# Fitting a Helical Binder to an Aromatic, Positively Charged Groove

How does a small protein grip a surface that is greasy in the middle and charged at the rim? That was the problem posed by our target, a CMP/dCMP-type deaminase domain-containing protein from bacteria. The site offered aromatic residues (Tyr7, Trp12, Tyr15, Trp151) and a nonpolar stretch (Ala18, Val19, Ile22). Around these sat positive charges, Arg9, Arg26, Lys42 and Arg43, with one acidic residue, Asp157, near the far end. A binder had to bury nonpolar surface and still answer those charges.

Everything here was computed, not measured: the structures are models, and each binding change reflects how a structure prediction model scored that variant's interface.

Target sequence: MTKEKKYARPTWDDYFMAVAKIVGTRSSCDRLRAGAVLVKDKRIISTGYNGAPSGLESCDEVGHLMEEGHCVRTIHGEHNAILQAAIISGASTQGTTMYSKYNPCIHCSKYIVAAGVARVVFSKIYRNSKAVDYLRQAGVKVEEYKENEDWNDNIKDLFSEDIEVIKPKEGDVKMEGEID

Starting binder sequence: QEEVDELFYNYWVRLLREMHRLFNELGENPGGDEEVTERIQQKLQRVFEKFERLMEAIESGDNDEAAVAALLAALQ

The two are predicted to dock like this:
């Protein structure tokens, strides 16, 4: 008996999201191992992962720097991807699509808007969805990526284990988790 | 057609595994030697170039198994 597998051809979104997840495995903070990829004209112009700035110690090395329930030692992958475009590629971020493992937080959403990012595709909700509303109000197209469960089973060893992720649900989520 | 889809998927997974391996090598060299870092980044660039060609081939929609197999062999 041979195993039966359903094979669908990967889309461009599948490719870019897979890259974002793989980049995220380099994160140096176990509270959130997340990556982001900026794309223009079907070409990756930059990547970023959640980590301490170059030249400073990481959360994995010296522990978290906690402020009001959040680790503030690191720069988020979304923000690092935008900075890498400026520092390394020299390419404009205007009109790009960002692929991110998690929905952006409110702080990264401000940078995403200011950088002229036109579209955000995210795989999982982290904490709450208010930043998604912020992005949409600013005219950014925001889409949730539809996982292919068959592929994920075949390649999930390529991605970091998720930490506990609190998914926001209106009416179900008590605000206590957002303070911690 | 399922056979062609499997050929594309298997090659796609192979490139993902190579990319992951290269990112792991980069992470195992924190603050590392510039020559080692540059060498790994050059390898990553070649993997990204192969990915772009693969995704263009997938998008083209070819369903001929022999033609797809030859195309994928040429990408290597």
């Amino acid at each position: 008996m041979t195993k039966e597998k359903k094979y669908a051809r990967p889309t461009w979104d599948d490719y870019f999201m897979a890259v974002a997840k793989i980049v995220g495995t380099r994160s140096s903070c176990d509270r959130l191992r997340a990556g982001a990829v900026l794309v223009k004209d079907k070409r990756i112009i930059s990547t970023g992962y959640n980590g301490a700035p170059s030249g400073l110690e990481s959360c994995d090395e010296v522990g978290h720097l906690m402020e009001e329930g959040h680790c503030v030692r690191t720069i988020h992958g979304e923000h690092n991807a935008i900075l890498q475009a400026a520092i390394i590629s020299g390419a404009s971020t205007q009109g790009t699509t960002m692929y991110s493992k998690y929905n952006p937080c409110i702080h990264c959403s401000k940078y995403i808007v200011a950088a002229g990012v036109a579209r955000v595709v995210f795989s999982k909700i982290y904490r709450n969805s208010k930043a998604v509303d912020y992005l949409r109000q600013a005219g950014v197209k925001v889409e949730e990526y539809k996982e292919n469960e068959d592929w994920n089973d075949n390649i999930k060893d390529l991605f970091s284990e998720d930490i506990e992720v609190i998914k926001p649900k209106e009416g179900d989520v008590k605000m206590e988790g957002e303070i911690d | 057609q399922e056979e062609v889809d499997e050929l594309f998927y298997n090659y796609w997974v192979r490139l993902l595994r190579e990319m992951h391996r290269l990112f792991n090598e980069l992470g195992e060299n924190p603050g590392g030697d510039e020559e080692v870092t540059e060498r790994i980044q050059q390898k990553l660039q070649r993997v990204f170039e192969k990915f772009e060609r693969l995704m263009e081939a997938i998008e083209s929609g070819d369903n001929d198994e022999a033609a797809v197999a030859a195309l994928l062999a040429a990408l290597q």

The binder laid two helices across the site. Each variant was compared with the template, meaning the best design so far.

## M55R with E56M

We began on the binder's second helix. Met55 touched the target's Pro10, Thr11, Trp12 and Tyr15, and its neighbor Glu56 lay against Trp12. The substitutions made position 55 a long, charged arginine and position 56 a nonpolar methionine.

After M55R and E56M, the predicted affinity for the target was far lower, so the template stayed as it was. The model gave no reliable placement for either new side chain, so contacts could not explain the drop. A plausible inference is that a charge suited this aromatic pocket poorly.

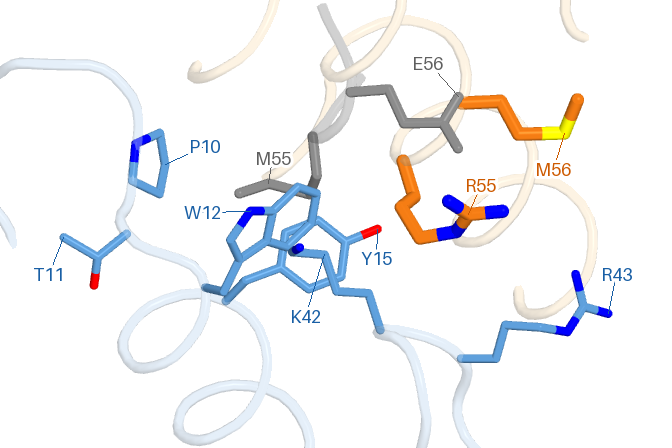
Close-up of M55R and E56M, with the old side chains in gray, the new ones in orange and target residues including Trp12 and Tyr15 in blue. Here and below, any dashes link polar atoms that lie close in one sampled model; the discussion ignores those that don't recur across predictions.

## H20K with G27S

Next, the first helix. His20 touched the target's Ile22 and Leu158 and hydrogen-bonded to the backbone of Leu158. Gly27, further along, made only slight contact with Arg26. The substitutions brought in a lysine and a serine.

As for H20K with G27S, the binder ended up with better predicted binding, and both changes were carried into the template. Lys20 kept every contact His20 had made, while Ser27 gained a hydrogen bond to Arg26. That bond may have helped, but the two changes arrived together, so neither could be credited alone.

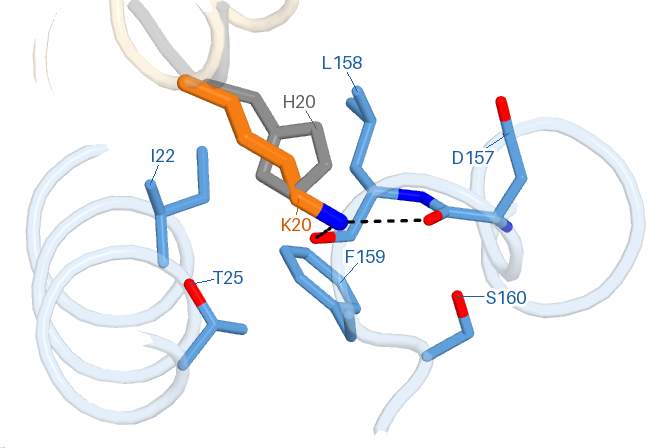
Close-up of H20K, with target residues including Ile22, Leu158 and Asp157.

## W12V with E59I

The binder had its own Trp12, in the middle of helix 1. It lay against the target's Pro10, Asp14, Tyr15, Ala18, Trp151 and Ile155. On helix 2, Glu59 hydrogen-bonded to the target's Trp12 and formed a salt bridge with Lys42. The variant placed a small valine at 12 and an uncharged isoleucine at 59.

W12V and E59I on the binder: predicted binding far down against the template, which was kept. Val12 touched only Trp151, and Ile59 touched the target's Trp12 but had lost the salt bridge. Valine was probably too small to fill the tryptophan's space, though the lost charge pair could have contributed just as well.

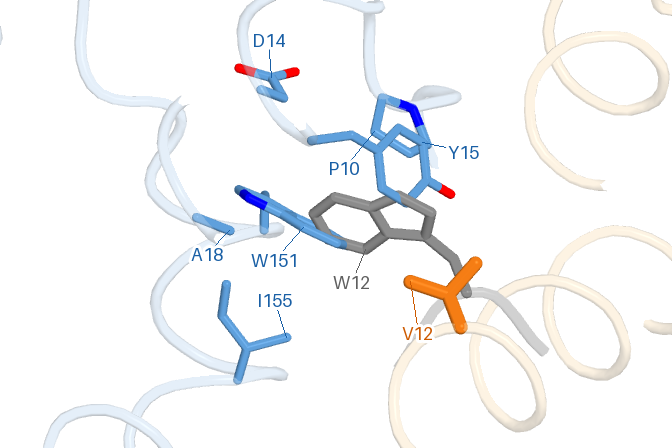
Close-up of W12V, with target residues including Tyr15, Ala18, Trp151 and Ile155.

## Y9F with K43Q

One helical turn or so earlier, the binder's Tyr9 rested on the target's Tyr7, Trp151 and Asn154, with a hydrogen bond to Asn154. Lys43, on helix 2, had no steady contact with the target. Phenylalanine keeps tyrosine's ring but drops its hydroxyl; glutamine drops lysine's charge.

The predicted change in binding for Y9F with K43Q was an increase, and both entered the template. Phe9 kept all three packing contacts and lost the hydrogen bond, while Gln43 still touched nothing steadily. Perhaps the ring mattered more than the hydroxyl here, since a phenylalanine is easier to bury, but a share from K43Q could not be excluded.

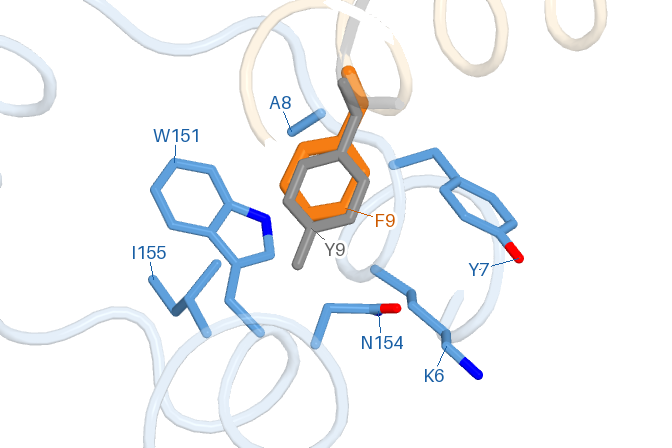
Close-up of Y9F, with target residues including Tyr7, Trp151 and Asn154.

## E6R with F8L

At the start of helix 1, Glu6 lay against the target's Tyr7, and Phe8 against Arg9. This variant reversed the charge at 6 and exchanged an aromatic ring for a smaller leucine at 8.

With E6R and F8L introduced, the predicted affinity of the binder for the target held roughly steady, and the template was unchanged. Arg6 still touched Tyr7 and Leu8 still touched Arg9. The preserved contacts probably account for the small effect, though two opposing effects could also have cancelled.

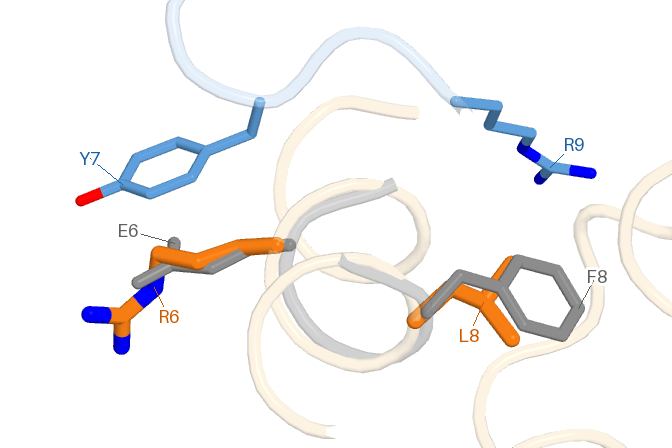
Close-up of E6R and F8L, with the target's Tyr7 and Arg9.

## D5E with N63F

Two binder residues that met the target's Arg9 changed together. Asp5 formed a salt bridge with it and also touched Tyr7; Asn63, in the loop after helix 2, hydrogen-bonded to it. Glutamate kept the acid with a longer side chain, whereas phenylalanine replaced a polar group with a ring.

Carrying D5E and N63F, the binder was predicted to bind far worse than the template, which stayed in place. Glu5 kept the salt bridge and the Tyr7 contact. Phe63 had only slight contact with Arg9, and the backbone hydrogen bond from neighboring Asp62 to Arg9 was gone too. The likelier culprit was the loop, where phenylalanine could not replace asparagine's polar bond.

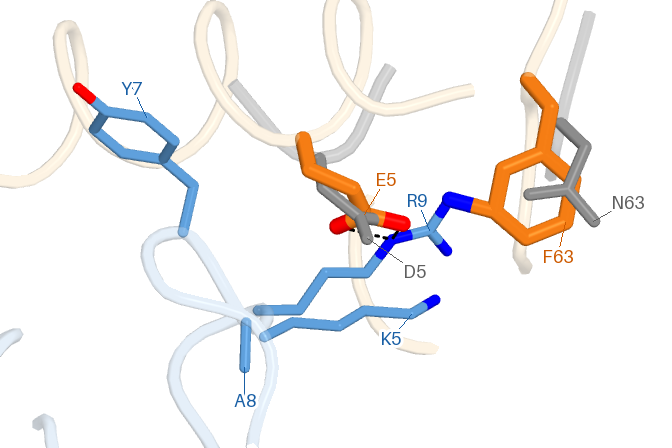
Close-up of D5E and N63F, with target residues including Tyr7 and Arg9.

## M55T with E56Y

Back on helix 2, Met55 still spanned Pro10, Thr11, Trp12 and Tyr15, with Glu56 on Trp12. This time the newcomers were a short, polar threonine and a bulky tyrosine.

After M55T and E56Y, the predicted affinity for the target was much lower, and the template was retained. Thr55 reached only Trp12 and Tyr15, and Tyr56 had no steady contact. Elsewhere, Arg17 lost its hydrogen bond to the backbone of Asn154. Threonine's smaller size probably left part of the pocket unfilled, although Tyr56 may have added to the damage.

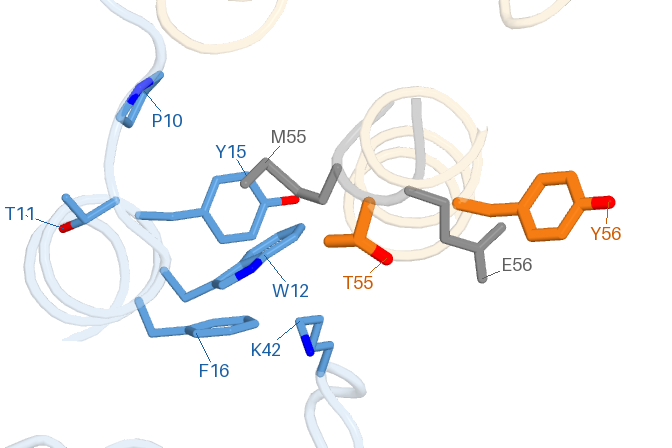
Close-up of M55T and E56Y, with target residues including Pro10, Thr11, Trp12 and Tyr15.

## M55P with I58V

Position 55 came up again, now with proline, alongside a trim at Ile58, which touched the target's Arg9 and Pro10. Valine is one carbon shorter than isoleucine.

As for M55P with I58V, the binder ended up with far worse predicted binding, and the template did not move. Pro55 kept Trp12 and Tyr15 but lost Pro10 and Thr11; Val58 had only slight contact with Arg9. Proline commonly disrupts helices, which offers a likely reason, but the smaller side chain at 58 was not tested separately.

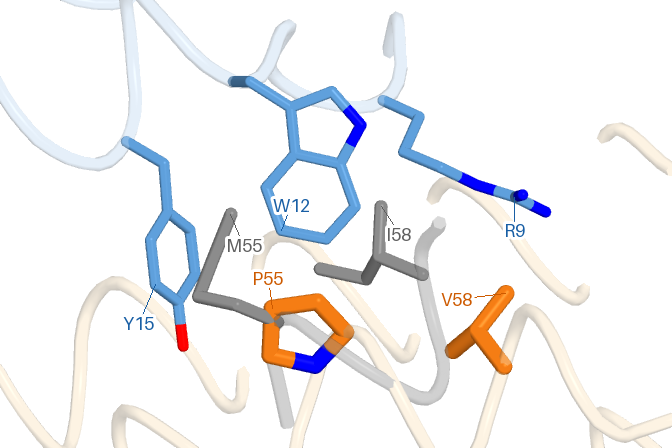
Close-up of M55P and I58V, with the old binder laid onto the new pose and the target's Arg9, Trp12 and Tyr15.

## F9R with F48I

Two phenylalanines changed here. Phe9 lay on the target's Tyr7, Trp151 and Asn154, while Phe48, on helix 2, touched Val19 and Ile44. One became a charged arginine, the other a branched isoleucine.

F9R and F48I on the binder: predicted binding down against the template, which was kept. Arg9 of the binder still touched Tyr7 and Trp151 but not Asn154. Ile48 lost both of its partners and only grazed Tyr15. The loss of aromatic packing at both positions is a reasonable suspect, with no way to divide the blame.

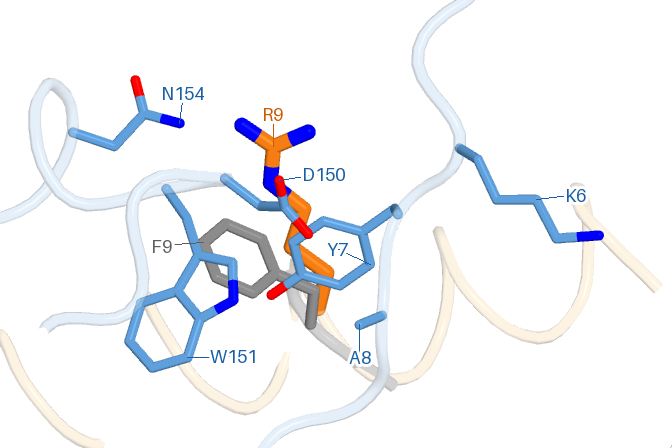
Close-up of F9R, with target residues including Tyr7, Trp151 and Asn154.

## F23W with F48D

Near the end of helix 1, Phe23 touched the target's Ile22, Val23 and Arg26. It became a larger tryptophan, while Phe48, beside Val19 and Ile44, became a negatively charged aspartate.

The predicted change in binding for F23W with F48D was a large decrease, leaving the template unchanged. Neither new side chain had a trustworthy placement, so contacts said little. Putting a charge beside nonpolar Val19 and Ile44 may have been costly, but the tryptophan could also have mattered.

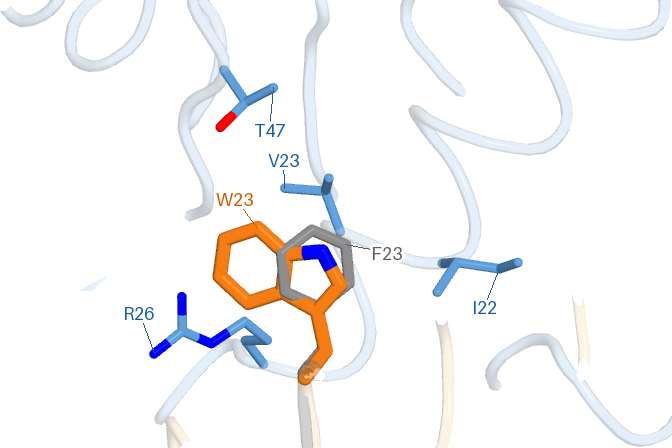
Close-up of F23W, with the variant laid onto the earlier design's pose and target residues including Ile22, Val23 and Arg26.

## D5R with L26H

Asp5, with its salt bridge to the target's Arg9 and its contact with Tyr7, now became an arginine. Leu26, which lay against the target's Arg26, became a histidine.

With D5R and L26H introduced, the predicted affinity of the binder for the target fell sharply, and the template held. The whole pose shifted. Arg5 still touched Tyr7 but had no salt bridge, and His26 lost steady contact. Like charges at binder position 5 and target Arg9 would be expected to repel, a likely contributor.

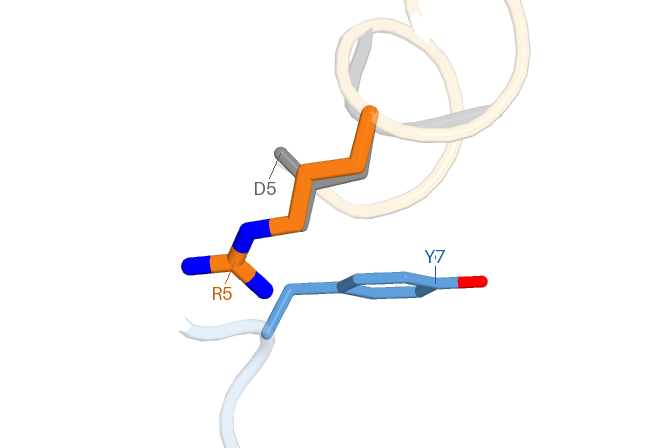
Close-up of D5R, with the old binder laid onto the new pose and the target's Tyr7.

## S27G with F51A

Ser27, carrying its hydrogen bond to the target's Arg26, returned to glycine. On helix 2, Phe51, which lay against Tyr15, was cut back to alanine.

Carrying S27G and F51A, the binder was predicted to bind about like the template, which stayed. Gly27 lost the hydrogen bond, yet Ala51 still touched Tyr15. Met19 and Phe48 gave up contacts with Val19, while Phe9 gained one with Ile155. Perhaps neither side chain contributed much, or a gain at one offset a loss at the other.

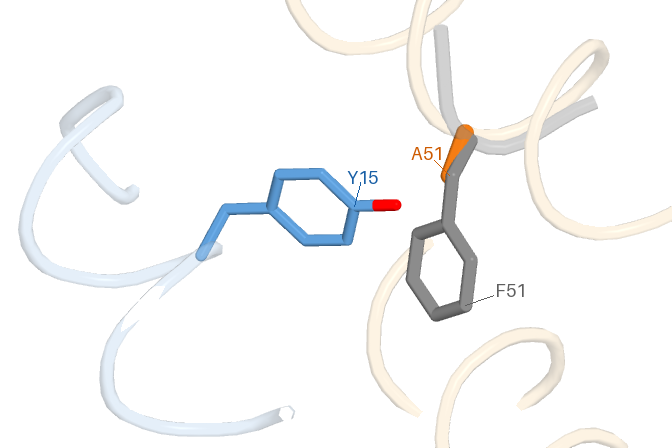
Close-up of F51A, with the target's Tyr15.

## E6D with F48P

Glu6, against the target's Tyr7, was shortened by one carbon to aspartate. Phe48, against Val19 and Ile44, became proline.

After E6D and F48P, the predicted affinity for the target was far lower, and the template remained. Asp6 had only slight contact with Tyr7, and Pro48 lost both partners. Proline within a helix was the more obvious hazard, though the pairing left this unproven.

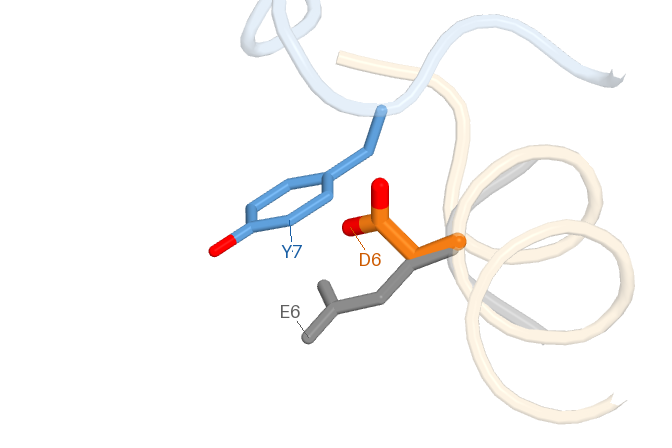
Close-up of E6D, with the target's Tyr7.

## E59K with N63I

Glu59 bonded to the target's Trp12 and paired with Lys42, while Asn63 hydrogen-bonded to Arg9. Their replacements were a positive lysine and a nonpolar isoleucine.

As for E59K with N63I, the binder ended up with far worse predicted binding, so the template stood. Neither new side chain held a steady contact, and Phe48 also lost Val19 and Ile44. A lysine facing Lys42 would be expected to repel it, and isoleucine cannot make asparagine's side-chain hydrogen bond.

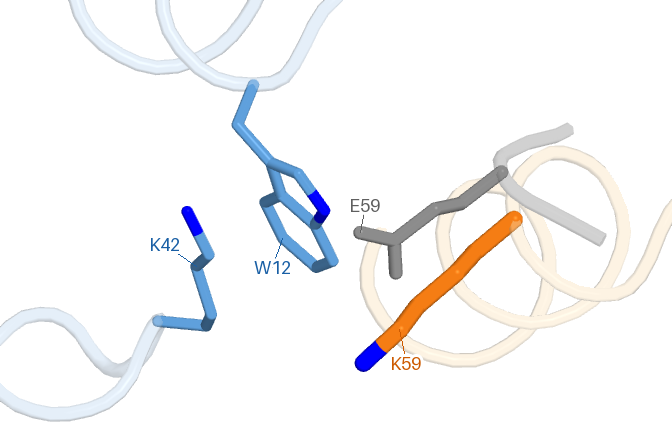
Close-up of E59K, with the target's Trp12 and Lys42.

## R17Q with F51H

Arg17 hydrogen-bonded to the backbone of the target's Asn154, formed a salt bridge with Asp157 and touched Leu158. It became an uncharged glutamine, while Phe51, on Tyr15, became histidine.

R17Q and F51H on the binder: predicted binding far down against the template, which was unchanged. Gln17 touched only Leu158, whereas His51 still met Tyr15. The lost charge pair with Asp157 was the likelier cause, although histidine's own effect was not isolated.

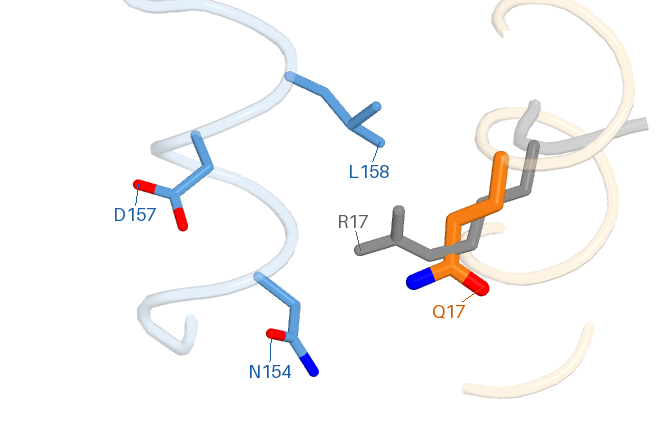
Close-up of R17Q, with the target's Asn154, Asp157 and Leu158.

## D5W with M55F

Finally, Asp5, the partner of Arg9, became tryptophan, and Met55, in its pocket of Pro10, Thr11, Trp12 and Tyr15, became phenylalanine.

The predicted change in binding for D5W with M55F was a large decrease, and the template was kept. The pose shifted again. Trp5 touched Arg9 without a salt bridge; Phe55 met Trp12, Tyr15 and Phe16 but lost Pro10 and Thr11. The missing acid at 5 probably hurt, while the rigid ring at 55 may have fitted less well than flexible methionine.

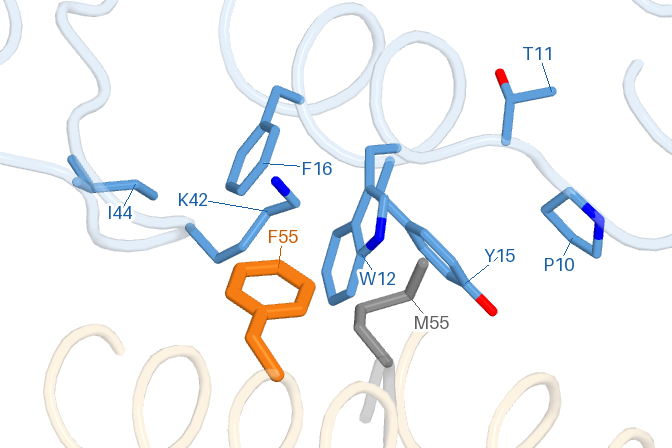
Close-up of M55F, with target residues including Trp12, Tyr15 and Phe16.

## The design that remained

The best design overall was the template carrying H20K, G27S, Y9F and K43Q. It was predicted to bind far better than the starting binder, with a confident modelled interface.

Final binder sequence: QEEVDELFFNYWVRLLREMKRLFNELSENPGGDEEVTERIQQQLQRVFEKFERLMEAIESGDNDEAAVAALLAALQ

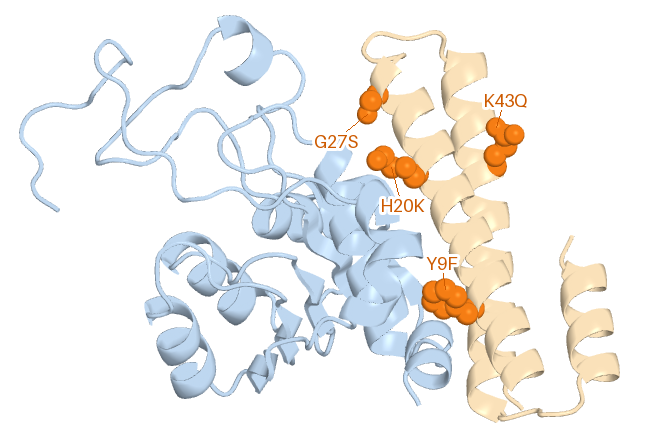
The whole final complex, with the target in pale blue, the binder in pale orange and the side chains that differ from the start as orange spheres.

## What this target wants from a binder

The predictions favor a nonpolar core bordered by well-placed charges. On helix 1, they favor a large aromatic at 12 and phenylalanine at 9, against the target's Tyr7, Tyr15 and Trp151. On helix 2, they favor methionine at 55: arginine, threonine, proline and phenylalanine all accompanied large predicted losses, though always beside a second change. Phenylalanine at 48 looks similarly valuable, since isoleucine, aspartate and proline all came with losses, again never alone.

At the rim, the predictions favor an acid at 5 facing Arg9, an acid at 59 facing Lys42, and arginine at 17 facing Asp157. Asparagine at 63 appears to suit Arg9 better than a nonpolar side chain. Lysine at 20 belongs to the best design, but its separate contribution is unknown.

Some positions look more forgiving. Arginine at 6 with leucine at 8, and glycine at 27 with alanine at 51, left predicted binding about level. That tolerance has limits: aspartate at 6 and histidine at 51 both appeared in much weaker variants, where the partner change may have been to blame.

What to avoid, then, is a positive charge facing Arg9 or Lys42, a proline within helix 2, and a shrunken or charged side chain where the aromatic pocket needs filling. These remain lessons from predictions, and only experiments could show whether the binder truly holds on.